# A nanobody against a DUF1187 domain-containing protein

How does a binder grip a surface that is part exposed backbone and part hydrocarbon? This site on a DUF1187 domain-containing protein offers a strand with hydrogen-bonding groups to satisfy, nonpolar side chains beside a helix, and a polar loop. Everything described here comes from structure prediction, so real binding may differ.

The target sequence: MGTMKMAKKYQITAEVKKGDQEWASVALNRDSPMTEESLAKSFATVKKGFGNSKIDVQVRNFECVKV

The starting nanobody: DVQLVESGGGLVQAGGSLRLSCAASGFPGDIPNMYWGRQAPGKGREWVSGINIIIDLMAYASSVKGRFTISRDNAKNTLYLQMNNLKPEDTALYYCVKDKDDGPLIFQALDGFDYWGQGTQVTVSS

In silico complex, binder last:
Amino acid sequence: MGTMKMAKKYQITAEVKKGDQEWASVALNRDSPMTEESLAKSFATVKKGFGNSKIDVQVRNFECVKV
Amino acid sequence: DVQLVESGGGLVQAGGSLRLSCAASGFPGDIPNMYWGRQAPGKGREWVSGINIIIDLMAYASSVKGRFTISRDNAKNTLYLQMNNLKPEDTALYYCVKDKDDGPLIFQALDGFDYWGQGTQVTVSS
């Protein structure tokens, strides 16, 4: 076994669609689990560009796996 | 001065691989988010992939999922795009981008990006 690093405990994968954008594949590594709803909310609030707006976010193929 | 410099493009046969690099310099503070975009001839600009190193998040457009891998060497402040199983439709000018005001979001419409490299050409022949 090579160098031991503090590994994240959970891998989250899903496909995410923000507003009218195309579906994107996402992967996150975290120390705590996450729900599909929490993932959607994390992408729904945008301060980018021209002000603060909420974007409709759809999630599919959500998985949260302890690693 | 803020600079984004891409390299690694070229001519490659379908099914081949290339690794693109983007060296980032001149940014104040840390650069948590970086992205790859591309523009094919006669088409609009397309978001390809993004990475947020603070929350360990990677994202990919569906057209490149499973074929492209984004990564970043934090010591060199260099963004990479490993492109495998290249197809003629991947032919495009590839550029790295940085959002001036971006938080943890890494896939956003191009109208929110403030810093762009000059690009590196990838041409995939059949």

Numbering runs sequentially along each chain, without an antibody scheme. At the outset, binder Asp56, Met58 and Tyr60 pair their backbones with target Asn29, Ala27 and Ser25, while CDR3 reaches toward target Phe43. The parent sequence is always the best design so far.

## CDR3 and the face around target Phe43

We begin with D99E+L105F+F107T+F113V, all in CDR3, and the variant underperforms in silico. Binder Phe107 lies against target Val16, Lys18, Ala24, Val26 and Phe43; threonine keeps only Ala24. Binder Leu105 rests on Phe43, whereas phenylalanine merely grazes it and Lys18. Positions 99 and 113 make no steady contact either way. Lost nonpolar contact is the likely cost.

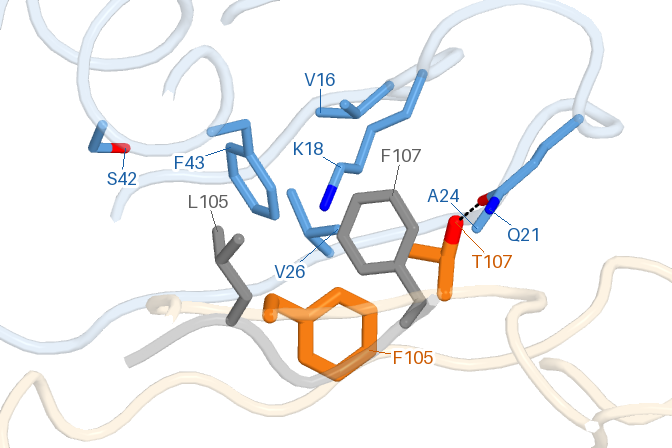
F107T and L105F near target Val16, Lys18, Ala24, Val26 and Phe43, with old side chains gray, new ones orange and target residues blue. The close-ups each come from a single predicted structure, whose polar contacts are dashed; the discussion ignores those that don't recur across predictions.

With A59D+L105T+F107V+F113I, predicted affinity falls sharply. The model cannot place this binder reliably, so we have only the old contacts to reason from. Both CDR3 side chains touching target Phe43 shrink, and CDR2 gains a charge where Ala59 brushes target Ser25 and Val26. Either could hurt.

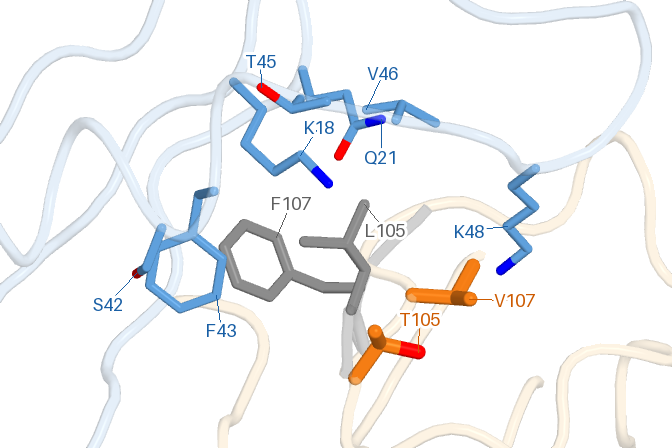
F107V and L105T overlaid on the parent's pose, near target Lys18, Gln21, Ser42 and Phe43.

L57F+G112L is far inferior by the score, and its docking is uncertain. In CDR2, Leu57 nestles against target Leu28 and Phe43, where a rigid ring may fit poorly. Gly112 has no steady target contact, but replacing a glycine could also reshape CDR3.

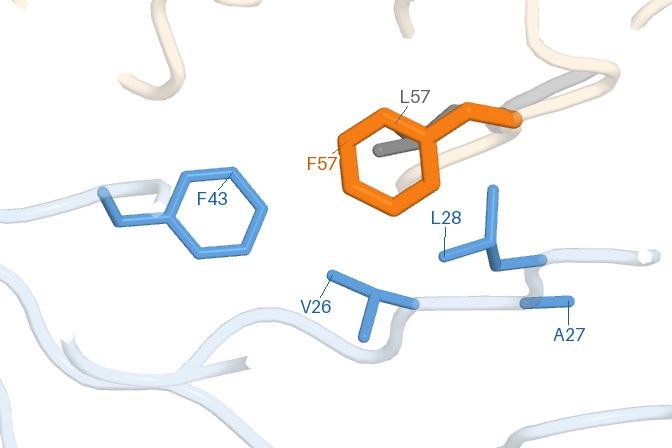
L57F beside target Val26, Ala27, Leu28 and Phe43.

## The target loop at Gln21 to Trp23

Next comes G29F+Q108N, which outperforms the parent sequence in silico. In CDR3, Gln108 only skims target Gln21, while the shorter asparagine hydrogen-bonds to the backbone of target Glu22. Binder Met58 gains contact with target Ala27, and binder Phe107 loses Ala24. Position 29, in CDR1, stays off the interface. The new bond is a plausible cause, though neither change is tested alone. Both carry forward.

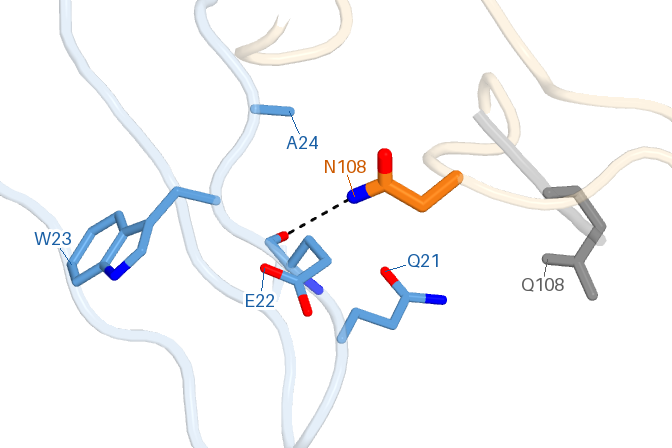
Q108N near target Gln21, Glu22, Trp23 and Ala24, with the old binder overlaid on the new pose.

## CDR2 along the strand, CDR3 beside it

Predicted affinity drops steeply for L57Y+F107Y, and no dependable complex emerges. In the parent sequence, Phe107 covers target Val16, Lys18, Val26 and Phe43, with a backbone hydrogen bond to Gln21. Tyrosines here and at 57 would bring hydroxyls into largely nonpolar surroundings, perhaps without partners.

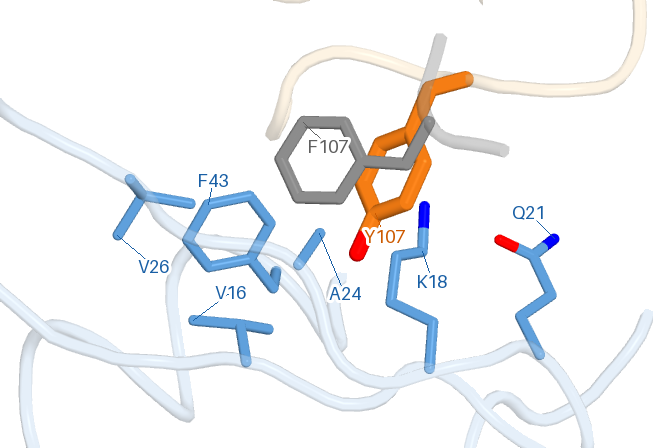
F107Y among target Val16, Lys18, Gln21, Val26 and Phe43.

L57V+F107S makes the same positions smaller, and it underperforms badly in silico. Its placement is unresolved, but valine may fall short of target Leu28 and Phe43, and serine offers little to cover target Val16 and Val26.

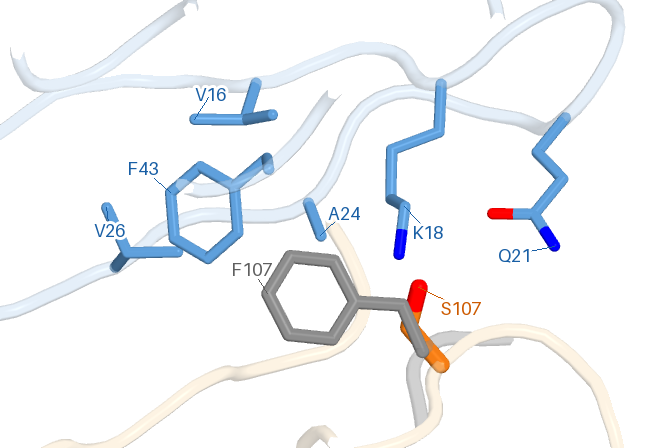
F107S overlaid on the parent's pose, near target Val16, Lys18, Val26 and Phe43.

For D56Y+F107Y, the result is far inferior by the score, with no trustworthy geometry. Asp56 in CDR2 holds target Asn29 through backbone pairing and a further hydrogen bond. A bulky ring could disturb that arrangement, although the tyrosine at 107 may be just as responsible.

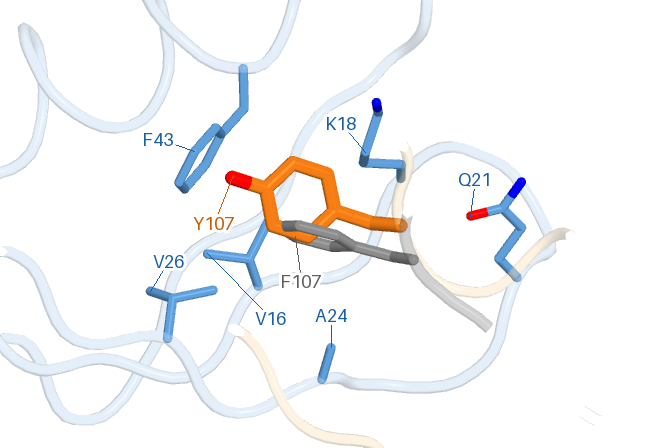
F107Y beside target Val16, Lys18, Ala24, Val26 and Phe43.

L57F+F107V brings a large fall in predicted affinity. The model settles on no binding mode, even though both side chains remain hydrophobic. This suggests that shape also matters around target Phe43, which both original residues touch.

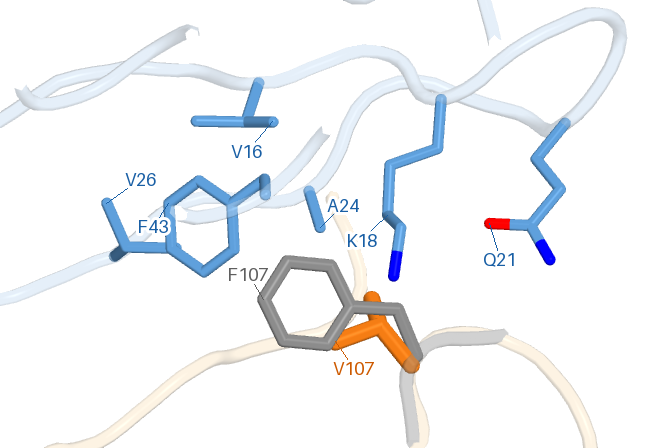
F107V overlaid on the parent's pose, near target Val16, Lys18, Val26 and Phe43.

D56S+F107W underperforms by a wide margin in silico. Here we can inspect the new contacts. Ser56 keeps the backbone pairing with target Asn29 but loses the additional hydrogen bond. Trp107 retains the ring's neighbors and adds target Ala24, yet its backbone bond to Gln21 disappears. Broader coverage apparently does not make up for the lost bonds.

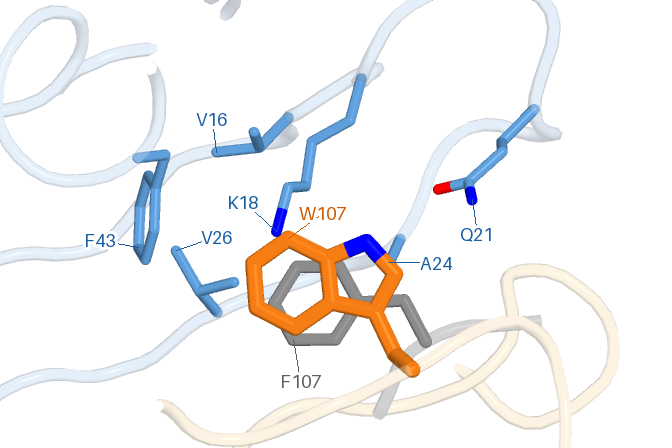
F107W among target Val16, Lys18, Gln21, Ala24, Val26 and Phe43.

Now take I55V+D56H+M58L+F107W: predicted affinity falls a long way, and the pose is unreliable. The CDR2 changes replace Ile55, lightly touching target Leu28 and Asn29, along with Asp56 and Met58, which pair with the strand. That pairing may be disturbed, but we cannot separate this from the tryptophan's effect.

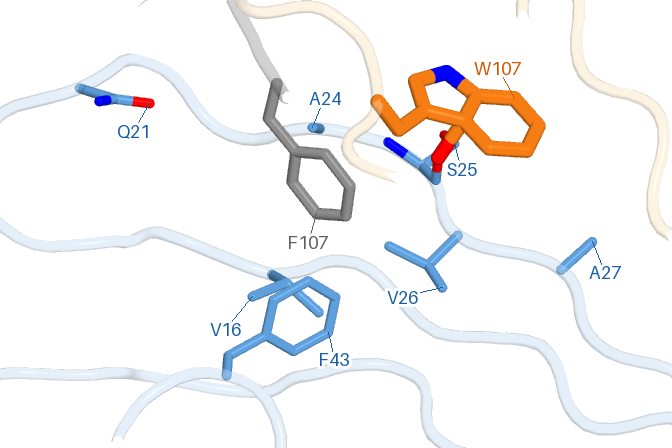
F107W near target Val16, Gln21, Ala24, Val26 and Phe43.

D56E+L57V+L105T+N108S proves much inferior by the score, without a credible docked structure. Glutamate keeps the charge facing target Asn29 but lengthens its reach, and valine shortens the side chain facing Leu28. In CDR3, Leu105 only brushes target Lys18, while serine may miss the bond that Asn108 makes to target Glu22.

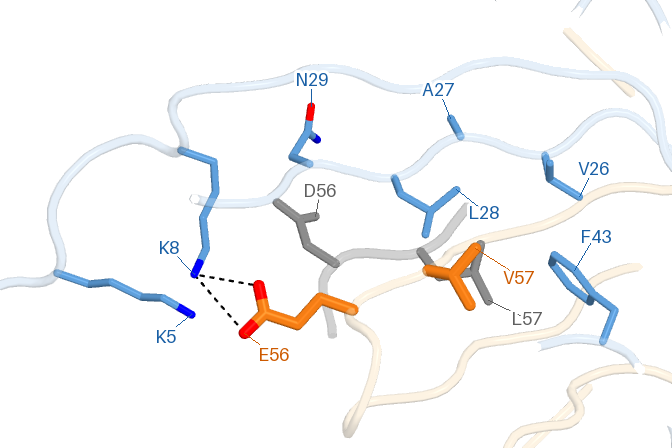
D56E and L57V near target Ala27, Leu28, Asn29 and Phe43.

## CDR3 between the target's loop and helix

With F107L+A109T, predicted affinity rises. Leu107 gives up target Val26 but keeps Val16, Lys18, Phe43 and the backbone bond to Gln21. Thr109 just reaches Gln21, where alanine had no steady contact. Leucine may offer enough nonpolar reach with a more adaptable shape, though the contacts do not clearly explain the gain. Both changes join the parent sequence.

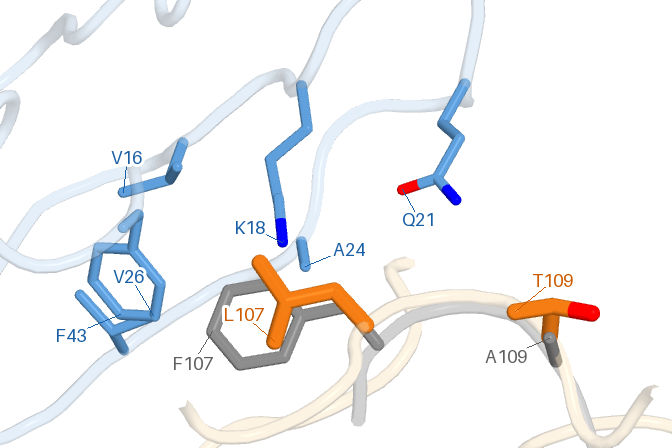
F107L and A109T near target Val16, Lys18, Gln21, Val26 and Phe43.

I53A+D99A+P104V+D111E is superior by the score. In CDR3, Pro104 only grazes target Ser42 and Ala44, whereas valine sits against Phe43, giving that ring another nonpolar partner. The other changes, in CDR2 and CDR3, make no steady target contact before or after. Valine is the visible explanation, but indirect effects remain possible, and all four are kept.

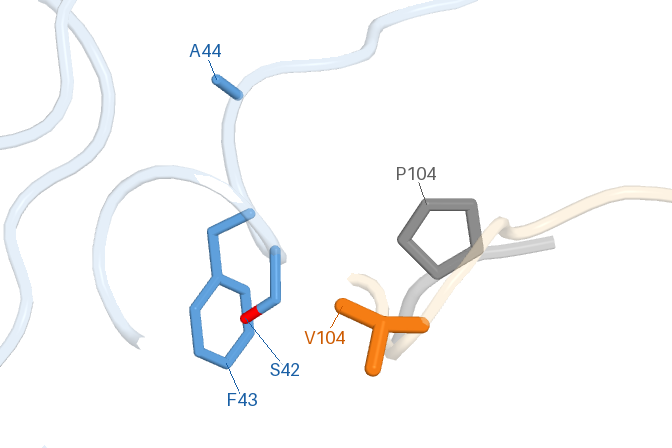
P104V beside target Ser42, Phe43 and Ala44.

## The strand from target Ala27 to Asn29

M58A+D101Q underperforms in silico. Binder Ala58 preserves the backbone bond to target Ala27 but loses methionine's nonpolar contact with it. In CDR3, Gln101 loses the faint contact that aspartate had with target Lys47, along with the complementary charge. Either loss could contribute.

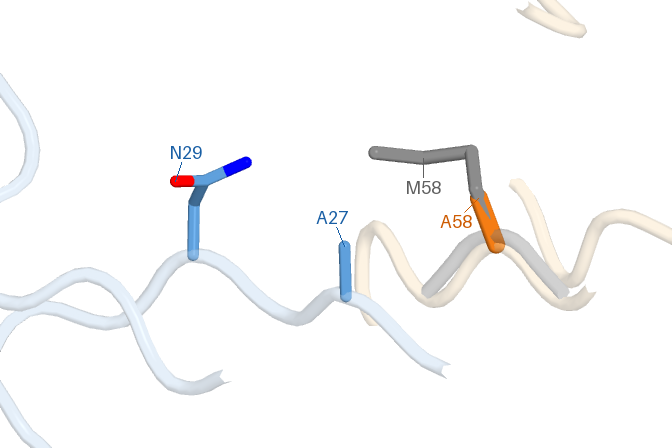
M58A beside target Ala27 and Asn29.

Under L57R+L105R, predicted affinity plunges and the binder's position becomes uncertain. Leu57 meets target Leu28 and Phe43, while Leu105 lightly touches Lys18 and Phe43. Arginines would put positive charge against nonpolar residues and near a lysine, both probably unfavorable.

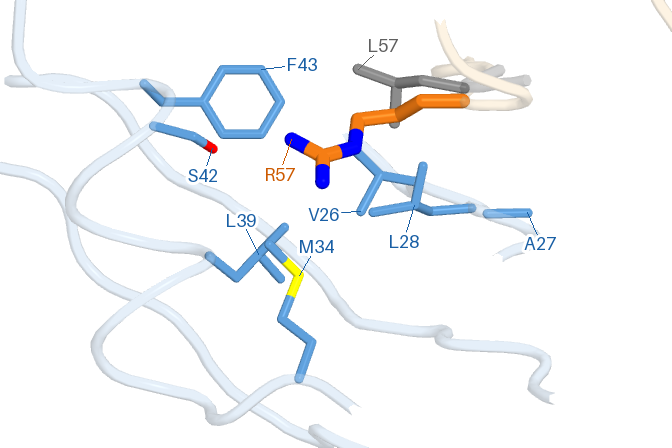
L57R overlaid on the parent's pose, near target Val26, Leu28, Leu39 and Phe43.

D56W+L57P+D101S+N108Q is far inferior by the score and yields no convincing pose. Proline lacks a backbone NH and could distort the segment pairing with the target strand, while tryptophan may crowd target Asn29. Serine removes the charge near target Lys47. Glutamine replaces Asn108, which by now lies against target Gln21 and Glu22 and hydrogen-bonds to the backbones of Glu22 and Trp23.

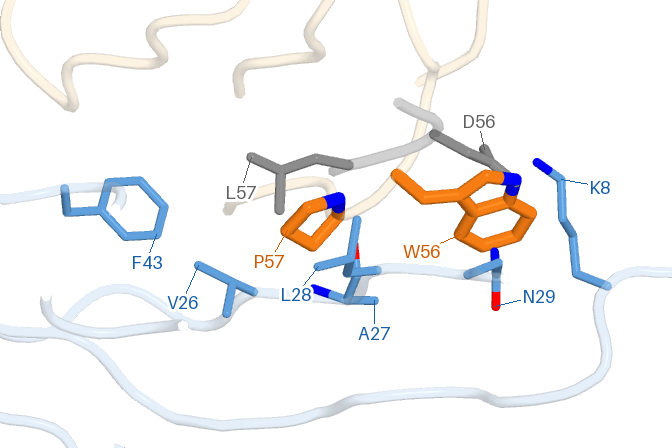
D56W and L57P overlaid on the parent's pose, near target Ala27, Leu28, Asn29 and Phe43.

## What this target wants

The best design carries G29F+I53A+D99A+P104V+F107L+Q108N+A109T+D111E. It is far superior to the start by the score, and its interface is predicted with confidence.

Its sequence: DVQLVESGGGLVQAGGSLRLSCAASGFPFDIPNMYWGRQAPGKGREWVSGINAIIDLMAYASSVKGRFTISRDNAKNTLYLQMNNLKPEDTALYYCVKAKDDGVLILNTLEGFDYWGQGTQVTVSS

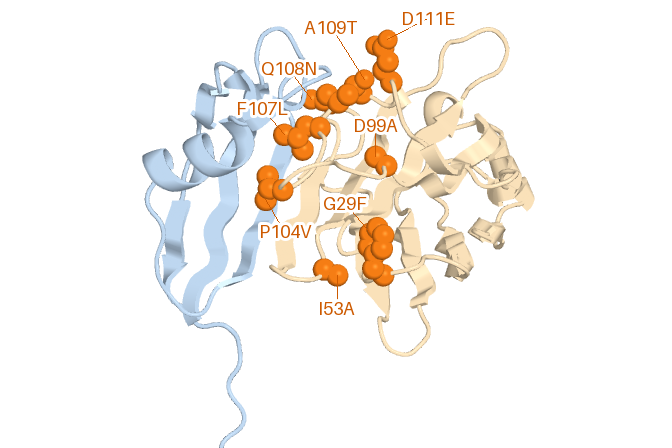
The final complex, with the target pale blue, the binder pale orange and side chains that differ from the start as orange spheres.

Along the strand, the predictions favor backbone pairing through binder Asp56, Met58 and Tyr60, with aspartate's extra bond to target Asn29 and methionine's contact with Ala27. In the framework, Trp47 rests on target Ala24 and Lys65 forms a salt bridge with target Glu15, though neither is varied.

Around target Phe43, they favor moderately sized aliphatic side chains: binder Leu57, Val104 and Leu107, the last also touching target Val16, Lys18 and Ala24. At the target loop, they favor the short amide of Asn108, bonding to the backbones of Glu22 and Trp23.

They argue against replacing Asp56 or Leu57, trimming Met58, or placing small residues, tyrosine or tryptophan at 107. Since every variant combines changes, these preferences are inferred from patterns rather than isolated effects.